The target is a TNase-like domain-containing protein.

Target sequence: MELWQYRADVERVVDGDTLDLRIDLGFGVILTGDEARVRLRDVDTAEIYGTSKDSEEYAAGQRHKEFVKEWVANGTDQEWPFFIETRKDDERGKYGRWLAVIIRRSDQAVLNDDLVDEFGDTVRS

Starting minibinder: SREERRAMLQAQLEFTQHKADMVIDHLPKLRARLAKMRADGKSSAAAIRETEDKIRKFENLLAYAKGEIASLKRQLAQ

The two are predicted to dock like this:
């Protein structure tokens, strides 16, 4: 299915599965900062926040985050380097997160898939 | 075909609803930000105008999306 995509950029990698974006909704409407915080769909990276800095989980989370930072950097040679597909997380119901699939426009790479390819089942959700 | 057209219209409806939902989710936050800027006196007139303009753009997009949703629903009812 060709899905409805928004042009996007990345303002900040919060952790391996959470990003603050710039999202172009059209008509001069741009979501930014924590207004545009998304969680990667089908991915659950190791937690950084709320974990001990000495823990294996923290170390893994830093590796996941660094991978995402480098992945994003490979897309930043134009103003809107990404497309996103996003949906509110209705399965959780109560607090509804914005879930995203992030696509790099230059080579059609998909961040969600590339994380799983790099780190295997440990990040698959 | 008629079924392909209906599938396309349904997908357009879902996408437009999602866009509207994103705007609906964010408008109260922007309005609260503007109210705070006016109340605490710490923002320039230019910063206040910029926030007002952003809210106007969000409101215009929401109005457009609502019109599109209504139009798509009418087409799907045919």
């Amino acid at each position: 299915m060709e899905l409805w995509q928004y042009r996007a950029d990345v303002e900040r990698v919060v952790d391996g599965d959470t990003l603050d974006l710039r999202i172009d909704l059209g008509f001069g409407v741009i979501l930014t900062g924590d207004e545009a915080r998304v969680r990667l769909r089908d991915v659950d990276t190791a937690e950084i926040y709320g974990t001990s800095k000495d823990s294996e989980e923290y170390a893994a989370g830093q590796r996941h985050k660094e991978f995402v930072k480098e992945w994003v950097a490979n897309g930043t040679d134009q103003e809107w380097p990404f497309f996103i597909e996003t949906r509110k997380d209705d399965e959780r119901g109560k607090y509804g997160r914005w879930l995203a699939v992030i696509i790099r426009r230059s080579d059609q790479a998909v961040l969600n898939d590339d994380l799983v390819d790099e780190f295997g089942d440990t990040v698959r959700s | 075909s008629r079924e392909e057209r209906r599938a396309m219209l349904q997908a357009q409806l879902e996408f437009t609803q999602h866009k509207a939902d994103m705007v609906i989710d964010h408008l109260p936050k922007l309005r609260a930000r503007l109210a705070k800027m006016r109340a605490d006196g710490k923002s320039s007139a230019a910063a206040i105008r910029e926030t007002e303009d952003k809210i106007r753009k969000f409101e215009n997009l929401l109005a457009y999306a609502k019109g599109e949703i209504a139009s798509l629903k009418r087409q799907l009812a045919q």

Every structure and outcome here comes from a computer model's assessment of the interface, not from a binding experiment.

## Step 1: L61D

L61, on the binder's second helix, rests against the target's L25, F27 and V29. With L61D, predicted affinity falls, so the starting design remains the baseline. The model can no longer place the binder with confidence. The likely problem is that aspartate brings a charge into a hydrophobic patch, where it would have to shed water with little in return.

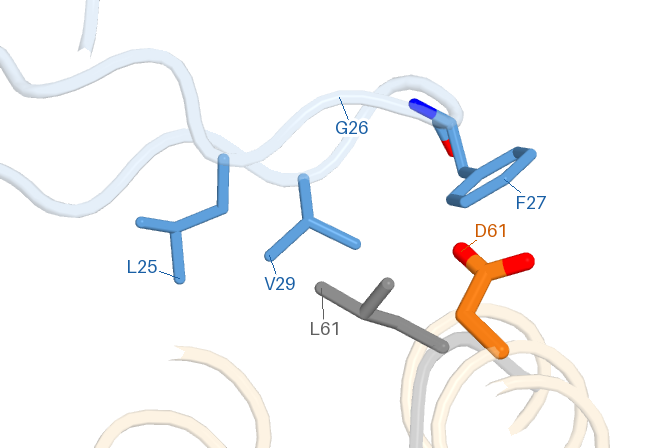
L61D overlaid on the earlier pose near target L25, G26, F27 and V29, with the old side chain gray, the new one orange and target residues blue. In every panel, a dashed line is a polar contact in that particular model; some don't hold up in repeat predictions, and the text doesn't count them.

## Step 2: F15L

On the first helix, F15L shrinks a side chain that lies against target W4 and Y6. The modelled interface holds about level, and the change is not kept. Leucine still reaches W4 but lets go of Y6, while binder H18 moves from target R87 to Y6 and T86. Those new contacts may offset the loss of the ring.

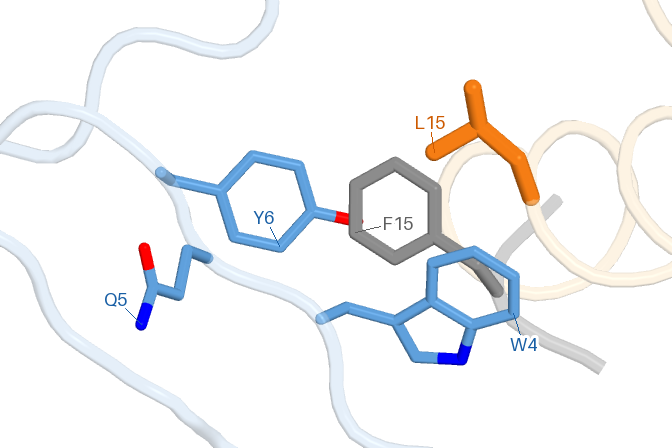
F15L beside target W4, Q5 and Y6.

## Step 3: H26Y

Binder H26 touches target L31 and E35 and hydrogen bonds to the E35 backbone. H26Y leaves predicted affinity essentially unchanged, and the baseline keeps histidine. Tyrosine meets the same residues without the hydrogen bond, and a few contacts shift elsewhere. In this background, the gains and losses seem to cancel.

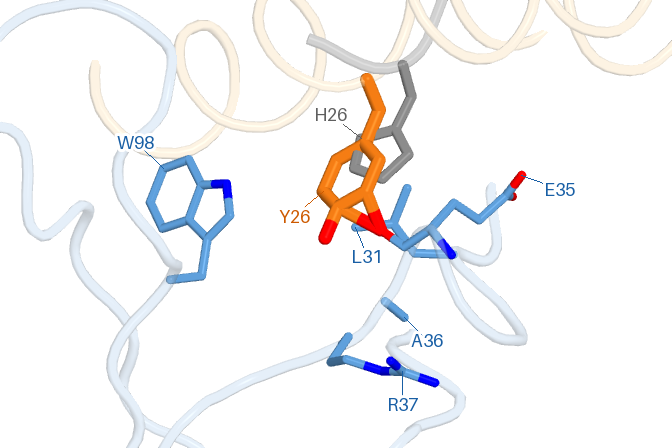
H26Y with target L31, E35, A36, R37 and W98.

## Step 4: K19H

K19H replaces a lysine that runs along target Y6 and donates a hydrogen bond to the backbone of target L25. The modelled interface deteriorates, and lysine stays. No reliable pose emerges, but histidine is plausibly too short and rigid to span the distance from the Y6 ring to that backbone carbonyl.

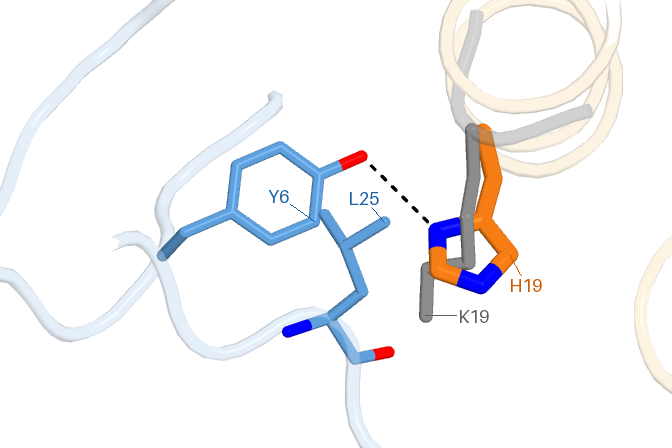
K19H near target Y6 and L25.

## Step 5: D21E

Binder D21 sits against target W98, and D21E lengthens it by a methylene while preserving the charge. Predicted affinity rises, making this the new baseline. Glutamate still contacts W98. Nearby, binder H18 gains a hydrogen bond to target Y6 and packing with Y6 and T86, although binder K19 slips off Y6. The longer chain may fit the indole more comfortably, or the benefit may come through H18.

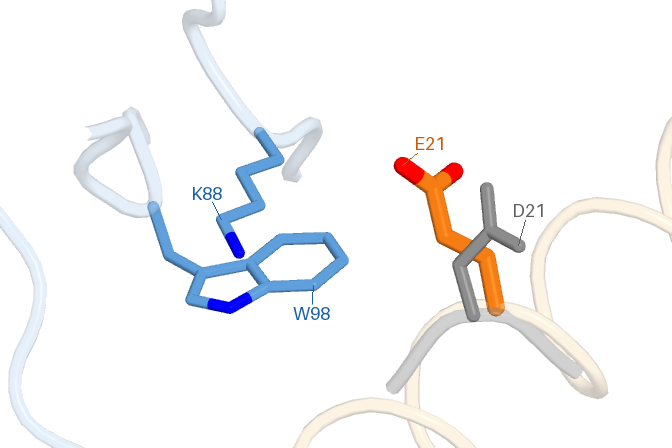
D21E next to target K88 and W98.

## Step 6: E14M/D25W

E14M/D25W removes two acids from the first helix. E14 touches target W4, while D25 forms a salt bridge with target K88 and both hydrogen bonds to and leans on target W98. The pair lowers predicted affinity and is dropped. M14 finds no lasting partner, and W25 turns to target Y95 instead. Losing the well-matched polar contacts of D25 is a reasonable explanation, though the effects of the two changes cannot be separated.

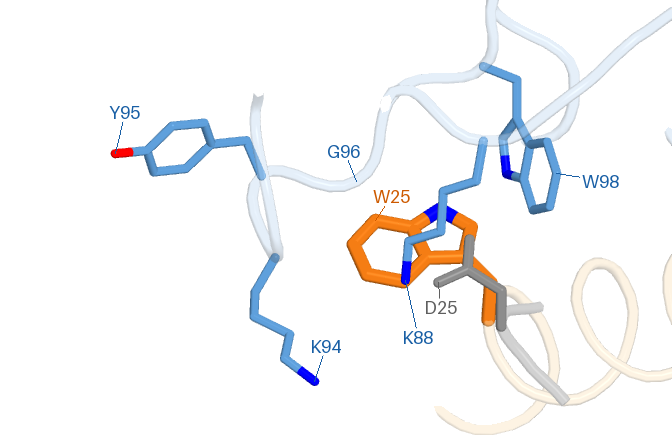
D25W among target K88, K94, Y95, G96 and W98.

## Step 7: H18N

In the baseline, binder H18 nestles against target Y6 and T86, hydrogen bonding to Y6 and to the T86 backbone. With H18N the modelled interface improves, and asparagine is carried forward. It keeps both hydrogen bonds while giving up the packing, and binder K54 gains a salt bridge to target E35. This suggests that the site values well-placed polar groups more than the bulk of a ring.

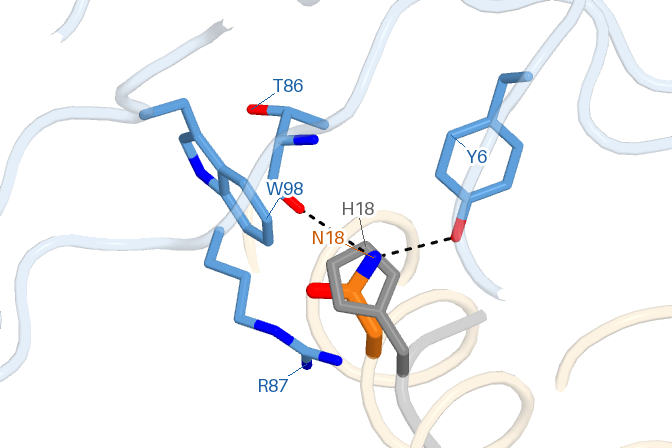
H18N with target Y6, T86, R87 and W98.

## Step 8: M8E/A11Y

Toward the binder's N-terminus, M8E/A11Y alters a methionine with no stable target contact and an alanine that touches target L3. Predicted affinity falls sharply, and neither change is kept. Y11 actually adds contacts, lying against target L3 and W4 and hydrogen bonding to the W4 backbone, while E8 remains unengaged. The contacts do not explain the loss, a reminder that touching more of the target need not help.

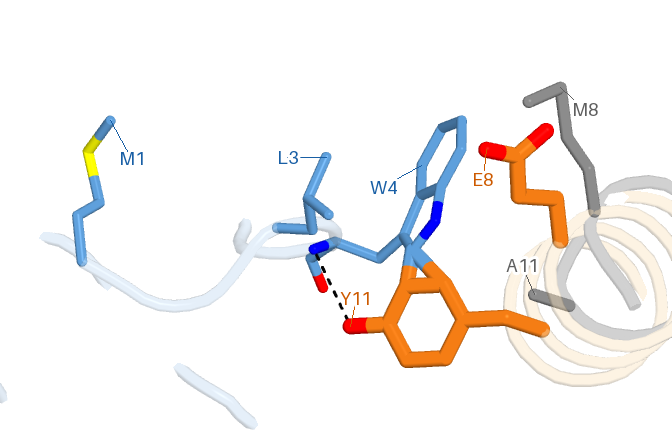
M8E/A11Y near target M1, L3 and W4.

## Step 9: Y64K

Y64, on the binder's second helix, lies against target F27. Y64K makes the modelled interface deteriorate badly, so tyrosine stays. The variant has no dependable docked position. Presumably a flexible, charged lysine cannot cover F27 the way a broad aromatic ring does.

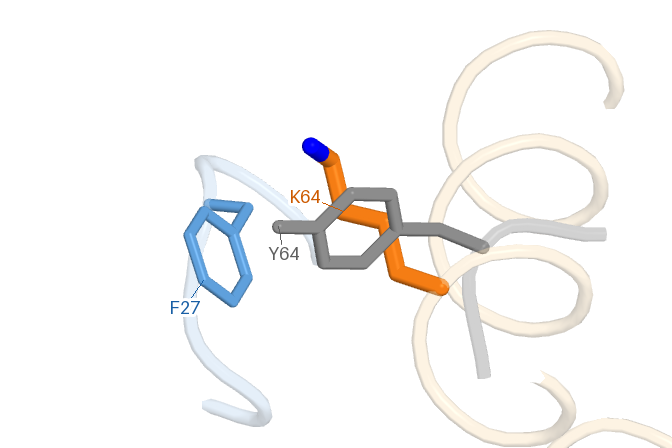
Y64K beside target F27.

## Step 10: E21P/R33E

Binder E21 contacts target K88 and W98 and sits near the like-charged target D90, while binder R33 forms a salt bridge with target E35. E21P/R33E brings a large fall in predicted affinity and is discarded. The model cannot settle on a binding mode. Both changes are suspect: proline lacks the backbone NH that a helix relies on, and glutamate at 33 turns an attraction into a repulsion.

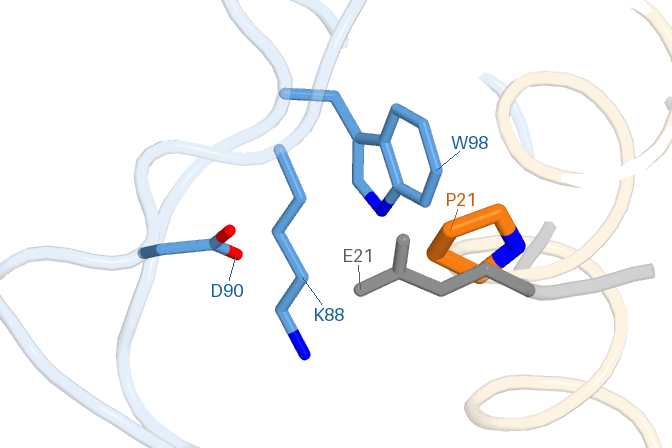
E21P superimposed on the earlier pose, with target K88, D90 and W98.

## Step 11: R33E

R33E alone reverses the charge that pairs with target E35. The modelled interface deteriorates, and the baseline retains arginine. E33 ends up close to E35, so repulsion in place of a salt bridge is the likely cause. Because the loss is smaller than in step 10, the proline probably does additional harm there.

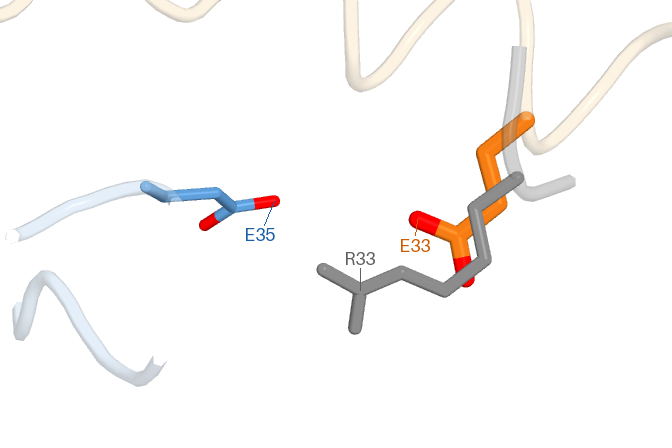
R33E facing target E35.

## Step 12: R5E/F58A

R5E/F58A combines a charge reversal at R5, which has no persistent target contact, with removal of a ring that rests on target V29 and L31. Predicted affinity rises, and both changes join the baseline. A58 only grazes V29, binder K57 now meets target G28, and the salt bridge from binder K54 to target E35 disappears.

These contacts offer no clear explanation. A smaller residue might let the second helix settle more comfortably, or E5 might favor the helix through its position near the N-terminus. Neither change can be credited alone.

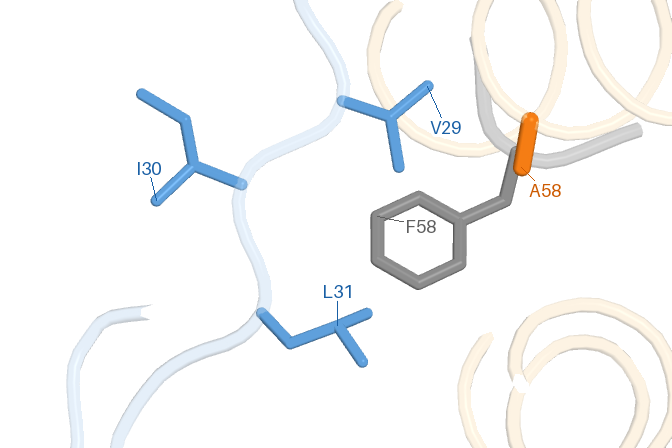
F58A near target V29, I30 and L31.

## Step 13: A11F/L61W

A11F/L61W enlarges two binder residues: A11, which at this point just brushes target W4, and L61, which fits against target L25, F27 and V29. The modelled interface deteriorates severely, and the baseline stands. There is no trustworthy pose to inspect. Tryptophan may be too large for the space leucine fills, but this is also another loss involving an aromatic at 11, so either change could be responsible.

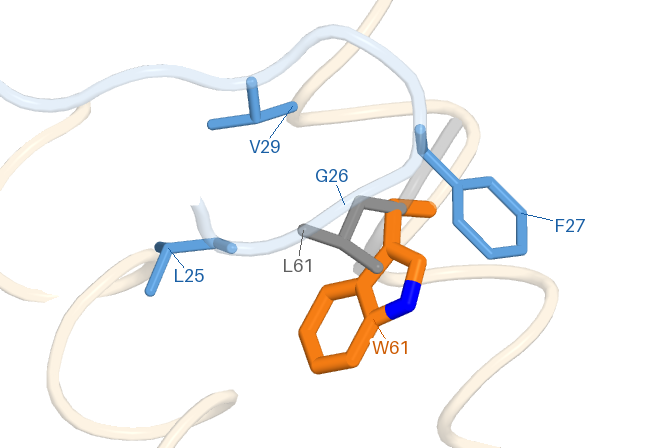
L61W laid over the earlier pose, with target L25, G26, F27 and V29.

## Step 14: K19R/A65L

Binder K19 lies along target Y6, bonds to it through its own backbone, and also hydrogen bonds to the backbone of target L25. Binder A65 has no regular target contact. With K19R/A65L, predicted affinity goes up, and both are adopted.

R19 reproduces the lysine's contacts and L65 still has no steady partner, so the source of the gain is unclear. Arginine may present a better hydrogen bond donor at a similar reach, or leucine may firm up the binder's own packing.

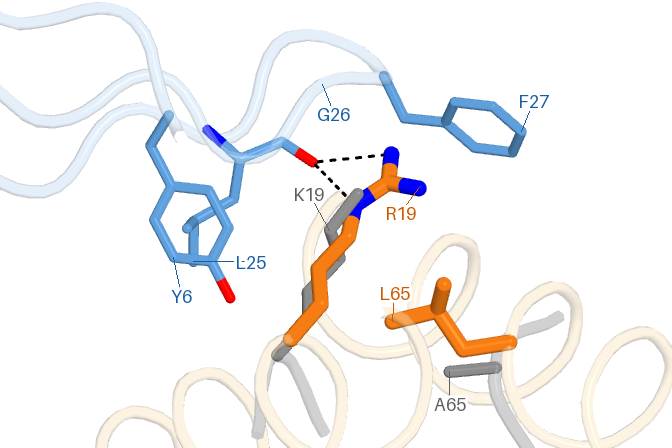
K19R/A65L with target Y6, L25, G26 and F27.

## Step 15: H26Y

H26Y returns on a baseline where the histidine touches only target L31. The modelled interface improves, and tyrosine is kept. Y26 spreads across target V29, L31 and E35, and binder A11 gains packing with target W4.

Context probably explains the difference from step 3. Histidine now has no hydrogen bond to lose, and F58A may have left room on V29 for the larger ring.

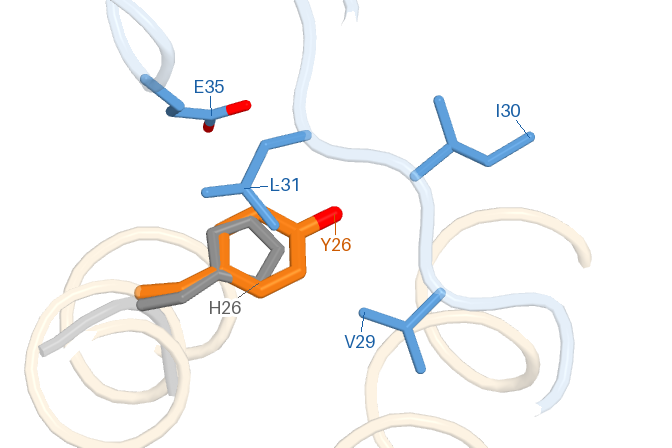
H26Y against target V29, I30, L31 and E35.

## Step 16: R19V

R19V puts a short, branched side chain where arginine engages both target Y6 and the backbone of target L25. Predicted affinity drops steeply, so arginine remains. Valine still touches Y6 but makes neither hydrogen bond. Binder A11 and Q12 also lose target W4, and binder F15 loses target Q5. Together with K19H, this points to a need for a long hydrogen bond donor, which may help seat this whole stretch of helix.

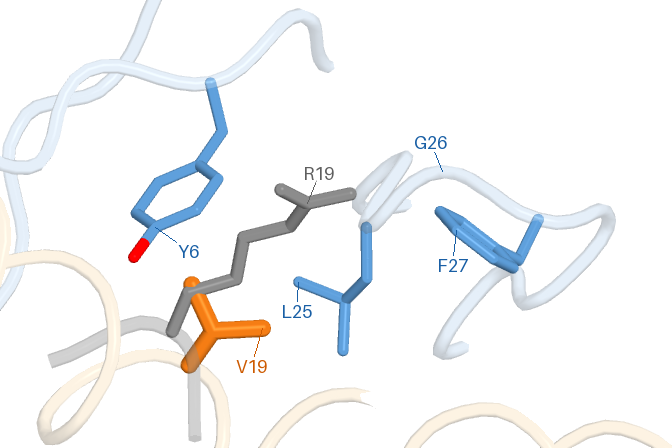
R19V beside target Y6, L25, G26 and F27.

## Step 17: Y26I/K57W

Binder Y26 covers target V29, L31 and E35, whereas binder K57 only skims target F27, G28 and V29. Under Y26I/K57W the modelled interface deteriorates greatly, and the pair is rejected. I26 no longer reaches V29, and W57 makes only glancing contact with F27 and V29. Packing against target W4 and Q5 also thins out. Lost coverage at 26, awkward bulk at 57, or both could account for the result.

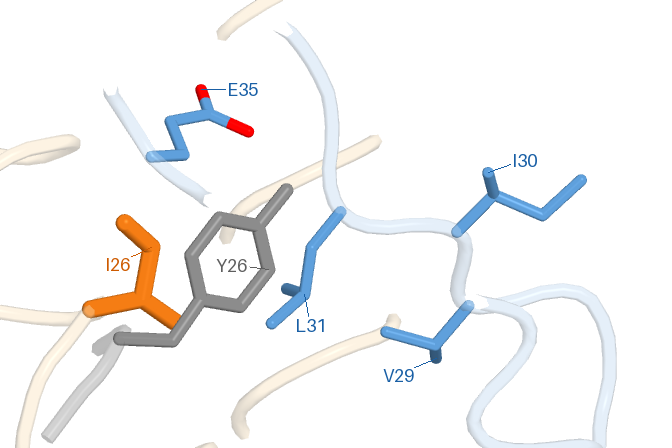
Y26I with target V29, I30, L31 and E35.

## The best design

The best design is the baseline from step 15, carrying R5E/H18N/K19R/D21E/H26Y/F58A/A65L. Its predicted affinity is far above that of the start, and its interface is modelled with confidence.

Final sequence: SREEERAMLQAQLEFTQNRAEMVIDYLPKLRARLAKMRADGKSSAAAIRETEDKIRKAENLLAYLKGEIASLKRQLAQ

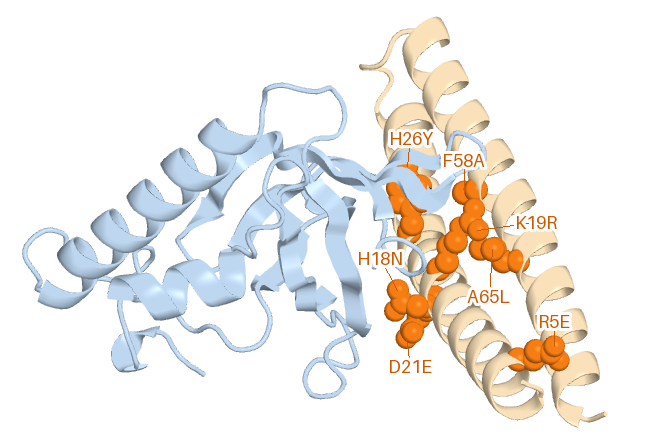
The final complex, with the target pale blue, the binder pale orange and side chains that differ from the start shown as orange spheres.

## What this target wants

Along the binder's first helix, the predictions favor polar side chains of suitable reach. A compact asparagine at 18 hydrogen bonds to target Y6 and T86, and a long arginine or lysine at 19 extends to the backbone of target L25. Glutamate at 21 and aspartate at 25 suit target K88 and W98, while a positive residue at 33 pairs with target E35.

Nonpolar packing supplies much of the rest. Phenylalanine or leucine at 15 covers target W4, and binder M22, never varied here, sits among target Y6, L25, T86 and W98. Tyrosine at 26 is favored in the later background, where it also reaches target V29. On the second helix, the predictions favor leucine at 61 and an aromatic at 64 against the hydrophobic patch around target F27, while a ring at 58 appears dispensable.

The predictions argue against charged replacements at 61 or 64, a shorter side chain at 19, and an acid at 33. Proline at 21, aromatics at 11, isoleucine at 26 and tryptophan at 25, 57 or 61 also look risky, though each appears only alongside another change.